# Designing a minibinder against DnaA

The target was the chromosomal replication initiator DnaA from Sphingopyxis.

Target sequence: MTASPLDPRQLARDADAPLAVVRFLFAAAEDDPTLVRLIRGGALDQETVKLRRAIILVSKLHAYASLPQIGRALNRDHSSIQRSLNEAIQMLVEDASFRALCRQIVQTCARFRSAA

Starting binder: MEEEERRREEEEEEEREAKQEKEYRKLIKAGEKRFAKSSSAEEREKKLSKFKKALEELALLFQ

The predicted pose of the binder on its target:
């Protein structure tokens, strides 16, 4: 039996988090449940931190989510989300690869709007 | 009867738009705070302009 990856709808229900934020999380993780768990965990490596920052930024922009809502999706308190958002704002200006990551996440999720 | 349903739908849409605008304003204010410590007003304005442009590009991709 193939173990199902984490289901975005189930995670959103379990965490009491907006489905749109959770879909950005799965897009950033490329639907890899191991990476979803890593992002929601305590990993501090540069790439995982970058993924969290991108998820937070696009969730503010396109899900119109509050910091507590995003925090429930990422298993983090809202003060941690605020700090990451501040860093994401800086990176969006300074870092082309971060802008590209944000674009990739947004493009992946835009396809779900057309499939309605 | 249908007029009440349409008014309810209009109220719901207005609430969604107000929330969207509120959250966007919060994001812009966060950018303003982040760049307030820039060495000059010119540098601050340049960073804010680049930030807003990047946000618009991301918004267009989602549309």
């Amino acid at each position: 039996m193939t173990a199902s990856p984490l289901d975005p709808r189930q995670l959103a229900r379990d965490a009491d988090a907006p489905l749109a934020v959770v879909r950005f999380l799965f897009a950033a993780a490329e639907d890899d449940p191991t990476l979803v768990r890593l992002i929601r965990g305590g990993a501090l490596d540069q790439e995982t931190v970058k993924l969290r920052r991108a998820i937070i930024l696009v969730s503010k922009l396109h899900a119109y989510a509050s910091l507590p809502q995003i925090g429930r999706a990422l298993n983090r308190d809202h003060s941690s989300i605020q700090r990451s958002l501040n860093e994401a704002i800086q990176m969006l200006v300074e870092d082309a690869s971060f802008r590209a990551l944000c674009r990739q996440i947004v493009q992946t999720c835009a396809r779900f709007r057309s499939a309605a | 009867m249908e007029e009440e349903e349409r008014r309810r739908e209009e109220e719901e849409e207005e609430e969604r738009e107000a929330k969207q605008e509120k959250e966007y304003r919060k994001l812009i204010k966060a950018g303003e705070k982040r760049f307030a410590k820039s060495s000059s007003a010119e540098e601050r304005e340049k960073k804010l302009s680049k930030f807003k442009k990047a946000l618009e590009e991301l918004a267009l991709l989602f549309q």

All structures and all effects of sequence changes were inferred from computational predictions, and none was measured.

## The binder's connecting loop and the surface around target Ile89

Round 1 changed the binder's serine 39 to phenylalanine, with no effect on affinity expected. Neither side chain made a lasting target contact from this loop between the binder's helices. The starting design remained the parent, the best design so far.

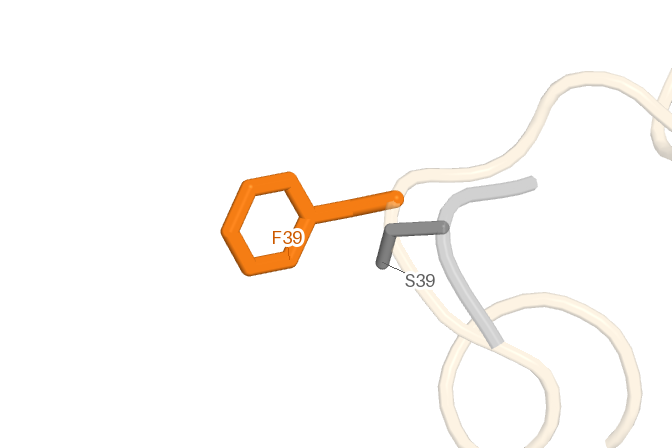
Serine 39 to phenylalanine, with the old side chain gray and the new one orange; target residues, otherwise blue, are too distant to appear. Throughout, dashed lines are the polar contacts of just the one model drawn; the text follows the consensus of the predictions, so the two can differ.

Round 2, alanine 30 to arginine in the first helix, made no difference to predicted complex formation. Alanine had only grazed target Ile89, whereas arginine lay against target Leu85 and Ile89 and hydrogen-bonded to Asn86. The added contacts brought no evident benefit, and alanine stayed.

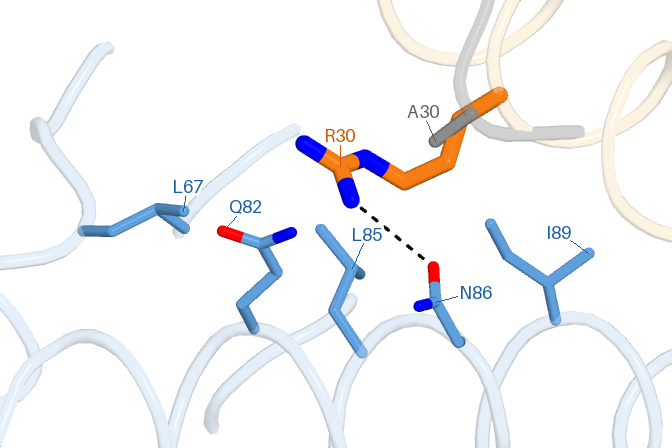
Alanine 30 to arginine, near target Leu85, Asn86 and Ile89.

In round 3, arginine 34 to histidine and phenylalanine 62 to proline together improved predicted binding, giving a new parent. Histidine lost arginine's salt bridge to target Glu87 but kept contact with Asn86, Ile89 and Gln90. In the binder's tail, proline gave up most of phenylalanine's packing, while binder Leu58, Ala59 and Leu61 gained contacts with target Leu92, Leu61 and Val106, respectively. That resettling may have helped, but neither substitution could be credited alone.

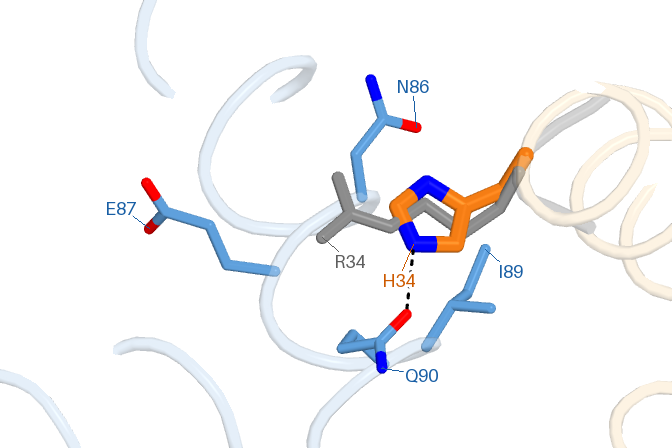
Arginine 34 to histidine, beside target Asn86, Glu87, Ile89 and Gln90.

The predicted effect on affinity of round 4, histidine 34 to tyrosine, was detrimental. Tyrosine kept the hydrogen bond to target Gln90 but lost the packing against Ile89 that both histidine and arginine had made. The larger ring perhaps fitted this helical surface less well, and histidine was retained.

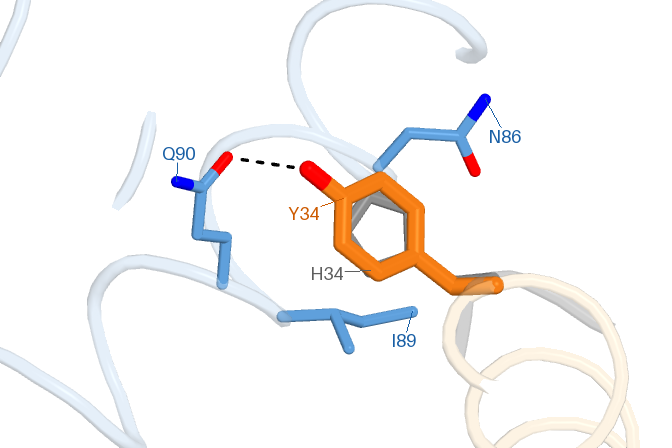
Histidine 34 to tyrosine, with target Asn86, Ile89 and Gln90.

For round 5, phenylalanine 35 to leucine, the modelled consequence was a loss in complex formation. Leucine still reached target Ile89 and Val93, but both it and binder His34 lost contact with target Gln90. The aromatic ring, which stayed in the parent, seemed to brace this end of the first helix.

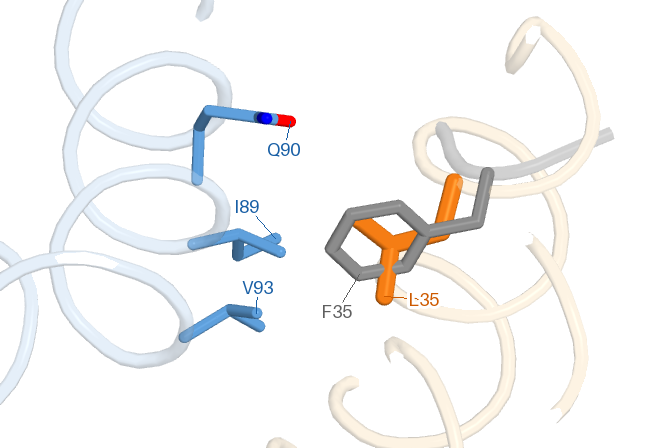
Phenylalanine 35 to leucine, facing target Ile89, Gln90 and Val93.

## Along the binder's first helix

With glutamine 20 to valine in round 6, predicted binding improved, and the substitution was carried forward. Glutamine had packed against and hydrogen-bonded to target Tyr64, while valine rested on target Leu61 and His62. A compact nonpolar group probably suited that patch, even though binder Tyr24 and Leu55 lost their own contacts with target Leu61.

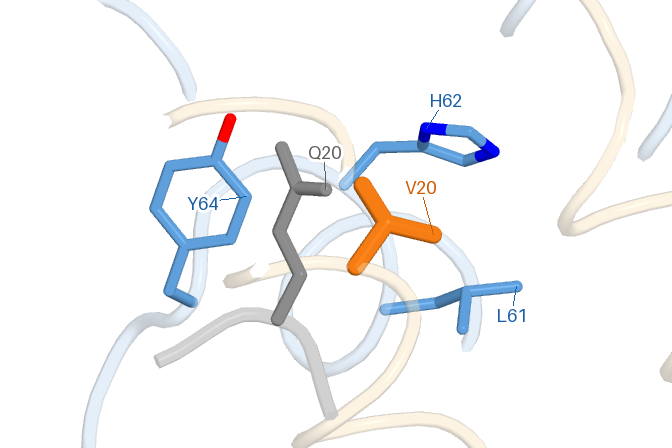
Glutamine 20 to valine, near target Leu61, His62 and Tyr64.

The expected effect of round 7, phenylalanine 35 to alanine, was severely detrimental to affinity, and the parent stood. Alanine held none of the ring's contacts with target Ile89, Gln90 and Val93, and the distant binder Val20 lost its packing too. Together with the leucine result, this suggested that the cost grew as hydrophobic bulk was removed.

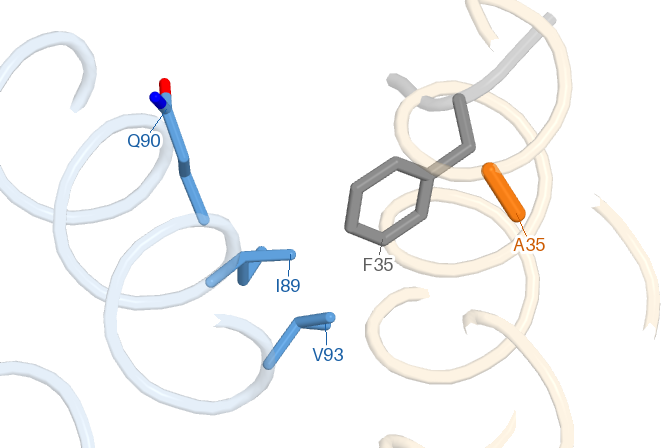
Phenylalanine 35 to alanine, opposite target Ile89, Gln90 and Val93.

Round 8, glutamate 23 to alanine, left modelled complex formation about the same and was not kept. Alanine still touched target Leu61 but lost the salt bridge to Lys60 and the packing against Tyr64. Binder Leu27 and Lys22 took up contacts with those target residues, which may have compensated.

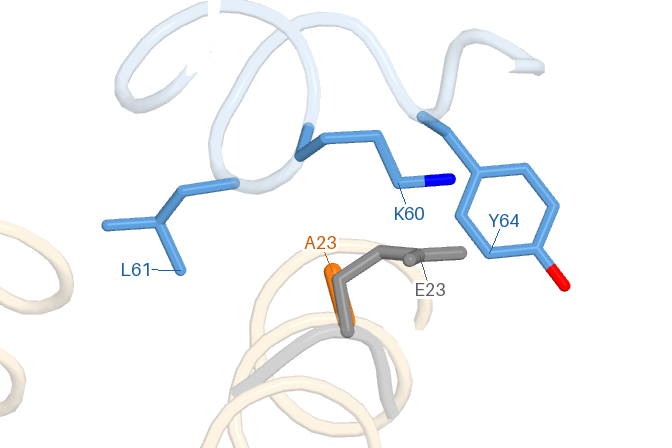
Glutamate 23 to alanine, with target Lys60, Leu61 and Tyr64.

Round 9 combined glutamate 2 to serine with arginine 16 to histidine, and predicted binding improved. Both entered the parent. Binder position 2 had no stable target contact before or after. Binder Arg16 had sat near the positive charge of target Arg113, whereas histidine nestled against target His62, Tyr64 and Phe112 and hydrogen-bonded to Tyr64. Trading repulsion for aromatic packing was a plausible explanation, although the substitutions were never separated.

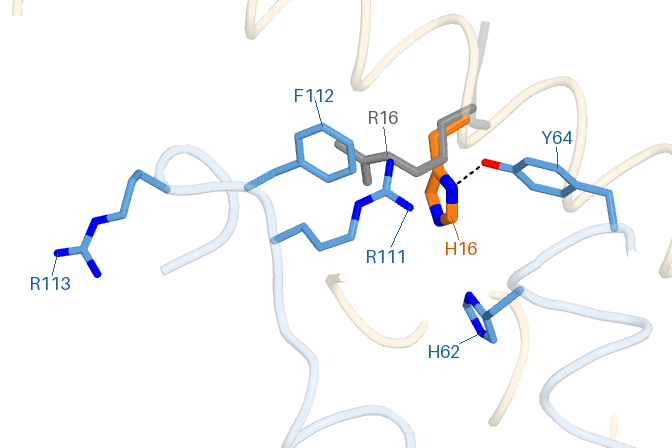
Arginine 16 to histidine, among target His62, Tyr64, Phe112 and Arg113.

No effect on affinity was expected from round 10, glutamate 13 to arginine. Both side chains leaned on target Phe112. A hydrogen bond to target Ser114 disappeared, while binder His16 and Gln63 gained contacts with target Arg111. The sign of the charge seemed unimportant here, and glutamate stayed.

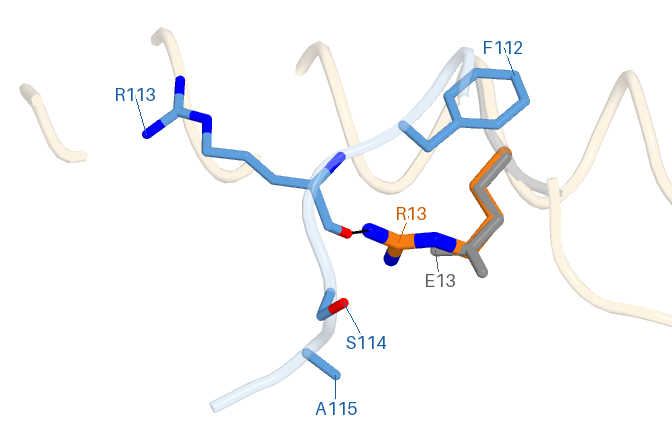
Glutamate 13 to arginine, beside target Phe112, Arg113 and Ser114.

## The binder's ends and the target's C-terminal region

Round 11 paired glutamate 23 to serine with leucine 61 to tyrosine, for a predicted loss in complex formation. Serine replaced the salt bridge to target Lys60 with a hydrogen bond to its backbone. In the binder's tail, tyrosine kept contact with target Val106, left Arg103 and hydrogen-bonded to Gln107. Since alanine had been tolerated at position 23, tyrosine was the likelier cause, though unproven. Neither was kept.

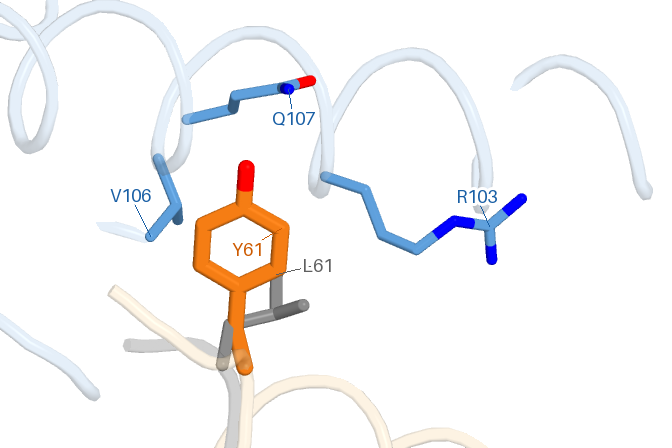
Binder leucine 61 to tyrosine, near target Arg103, Val106 and Gln107.

Predicted binding held in round 12, with glutamate 9 to arginine and lysine 19 to leucine, and the parent was unchanged. Binder position 9 still hydrogen-bonded to the backbone of target Arg113, and position 19 still lay against target Tyr64. Leucine presumably supplied what the hydrocarbon part of lysine had offered that ring.

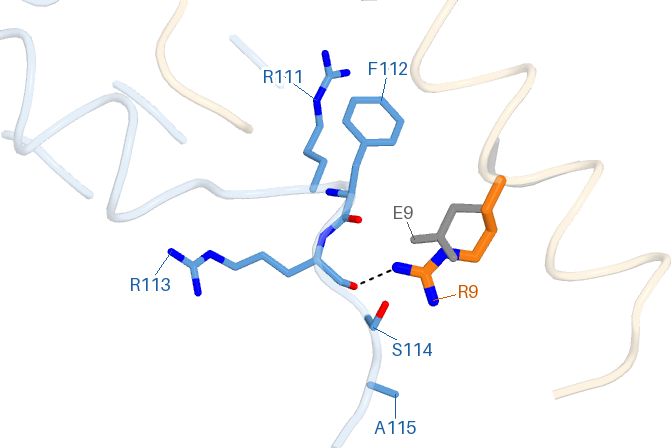
Glutamate 9 to arginine, alongside target Arg111 through Ala115.

## The helix faces around target Leu61 and Leu92

In round 13, leucine 55 to lysine with leucine 58 to isoleucine was strongly detrimental to predicted affinity, and both were discarded. In the parent's second helix, Leu55 had touched target Leu92, and Leu58 had touched target Cys102 and Arg103. The variant could not be placed reliably on the target, so its contacts were unknown. A charge in a nonpolar patch, or a β-branched residue in the helix, might have been responsible.

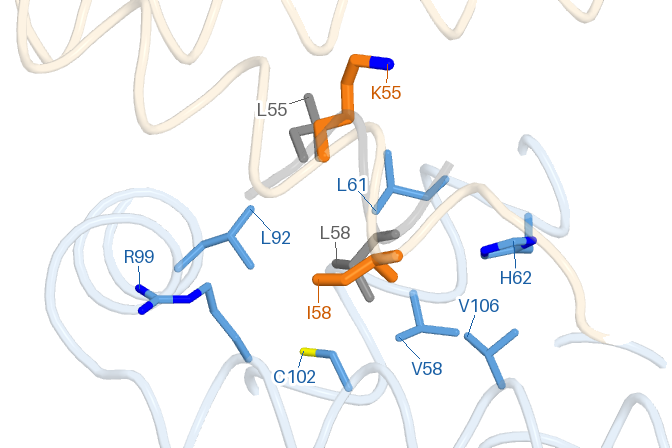
Leucine 55 to lysine and leucine 58 to isoleucine, with target Leu61, His62, Leu92 and Cys102.

Round 14, glutamate 13 to proline with leucine 27 to phenylalanine, brought a loss in modelled complex formation and was dropped. Proline stayed against target Phe112 but lost the hydrogen bond to Ser114. Phenylalanine kept leucine's contacts with target Leu57, Leu61 and Leu85 and added Lys60 and Ile89. Proline may have disturbed the first helix, or the ring may have crowded the interface; the contacts did not settle which.

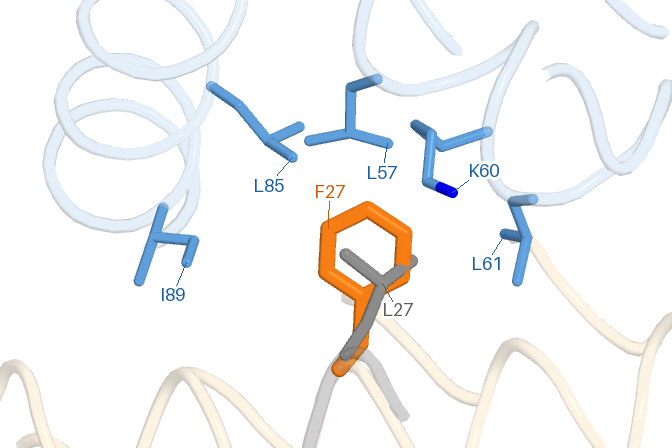
Leucine 27 to phenylalanine, among target Leu57, Lys60, Leu61, Leu85 and Ile89.

When round 15 changed leucine 55 to tryptophan, predicted binding worsened sharply. Leucine had rested on target Leu92, but with tryptophan no trustworthy arrangement of the complex emerged. This single substitution suggested that the site had too little room for a large ring, however hydrophobic. Leucine stayed.

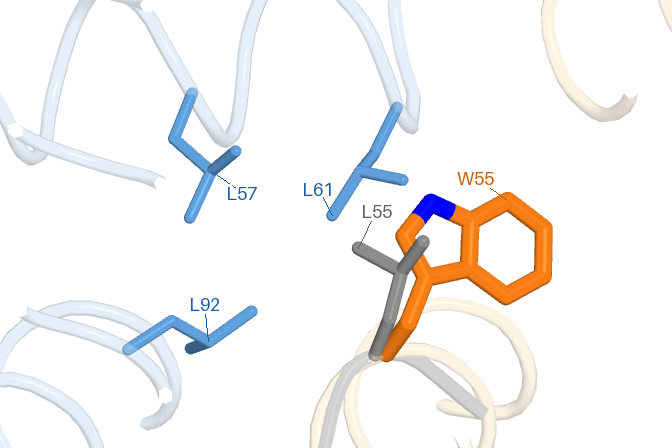
Leucine 55 to tryptophan, near target Leu57, Leu61 and Leu92.

## The binder's tail and both helices

Round 16 made histidine 34 to arginine and glutamine 63 to leucine, with no net effect on affinity expected. Arginine regained the salt bridge to target Glu87 and kept contact with Ile89, but lost the hydrogen bond to Gln90. At the binder's last position, glutamine's hydrogen bonds to the target backbone at Cys109, Arg111 and Phe112 gave way to packing against Phe24, Cys109 and Ala110 and a backbone hydrogen bond with Arg113. These exchanges may have balanced, and neither substitution was adopted.

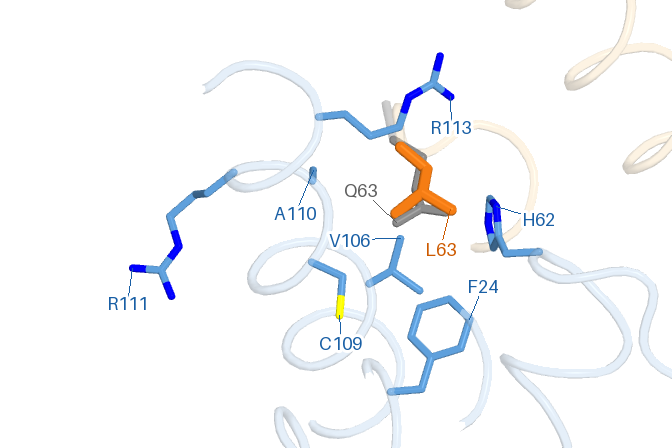
Glutamine 63 to leucine, with target Phe24, His62, Cys109, Ala110 and Arg113.

Round 17 repeated alanine 30 to arginine on the current parent, again making no difference to predicted complex formation. Where alanine had brushed target Ile89, arginine once more packed against Leu85 and Ile89 and bonded to Asn86. The cost of immobilizing a long, flexible side chain may have offset these contacts, and alanine remained.

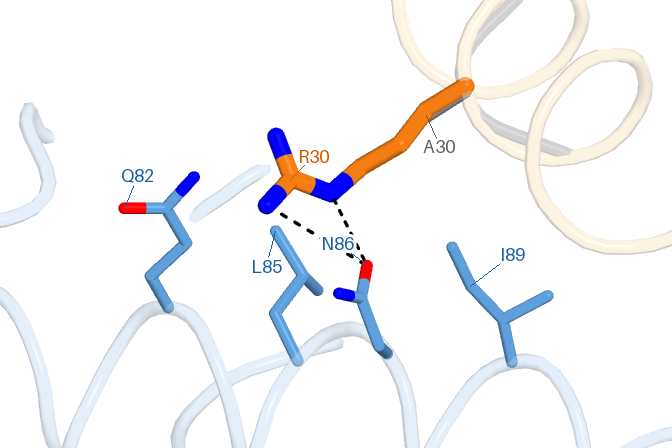
Alanine 30 to arginine, beside target Gln82, Leu85, Asn86 and Ile89.

With glutamate 12 to aspartate and glutamate 13 to arginine in round 18, predicted binding held and the parent stood. Either acid at binder position 12 only skimmed target Phe112, so side-chain length probably mattered little. Arginine behaved as in round 10, keeping contact with target Phe112 and losing the bond to Ser114.

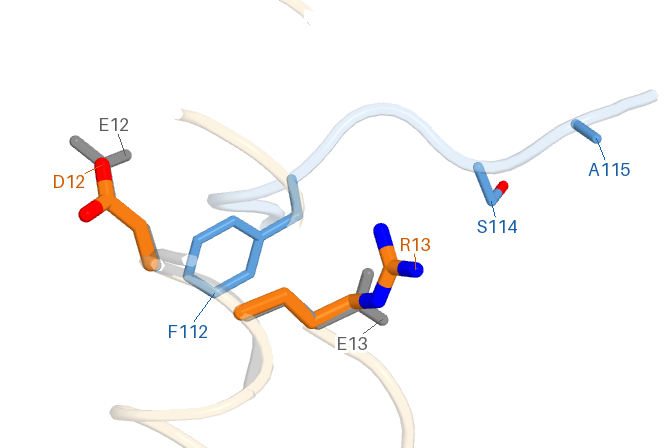
Glutamate 12 to aspartate and glutamate 13 to arginine, near target Phe112, Ser114 and Ala115.

The computed effect on affinity of round 19, glutamate 9 to aspartate with phenylalanine 51 to lysine, was severely detrimental, and neither was kept. Aspartate lost the hydrogen bond to the backbone of target Arg113. Lysine, in the second helix, still touched target Ile89 and Val93 but not Leu92, and binder Val20 lost its packing. Placing a charge against this nonpolar surface was the likelier cause, though it was not tested alone.

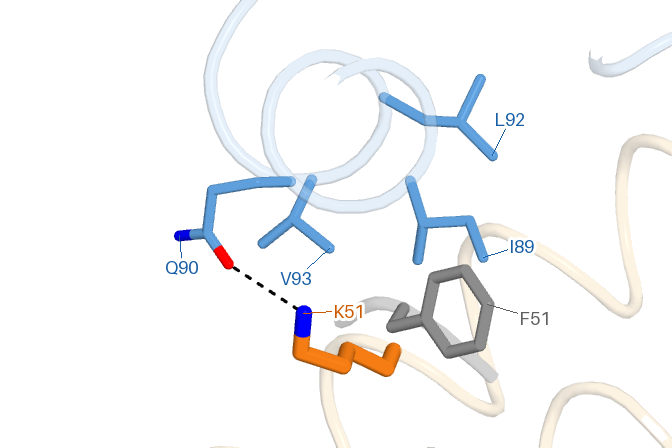
Phenylalanine 51 to lysine, facing target Ile89, Leu92 and Val93.

## The whole interface

The best design came from round 9 and was predicted to bind far better than the start. It carried glutamate 2 to serine, arginine 16 to histidine, glutamine 20 to valine, arginine 34 to histidine and phenylalanine 62 to proline.

Final binder: MSEEERRREEEEEEEHEAKVEKEYRKLIKAGEKHFAKSSSAEEREKKLSKFKKALEELALLPQ

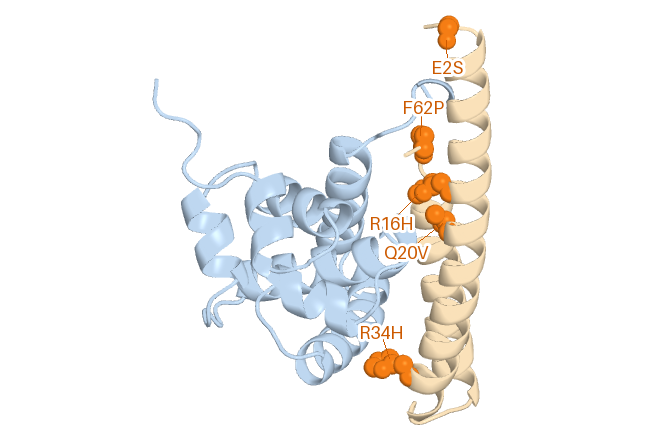
The final complex, with the target pale blue, the binder pale orange and side chains that differ from the start as orange spheres.

The predictions favored a closely fitted hydrophobic face against target Ile89, Leu92 and Val93, with aromatic rings at binder positions 35 and 51 and a leucine-sized group at 55. Single substitutions supported this at 35 and 55, while the evidence at 51 came from a pair. Around target Leu61 and His62, they favored a small nonpolar residue at binder position 20, accompanied in the best design by leucines at 27 and 58. Binder His16, His34 and Pro62 each arrived in a favorable pair, and position 34 seemed to need a side chain that stayed against target Ile89.

The predictions disfavored shrinking binder Phe35, enlarging Leu55 to tryptophan and placing tyrosine at 34. Less certainly, they argued against lysine at binder position 51 or 55, proline within the first helix, and aromatic rings at 27 or 61. Binder positions 12, 19, 30 and 39 tolerated the substitutions tried, as did 9 and 13 with arginine and 23 with alanine. Overall, predicted binding to this target appeared to depend more on well-sized nonpolar packing than on extra hydrogen bonds or salt bridges.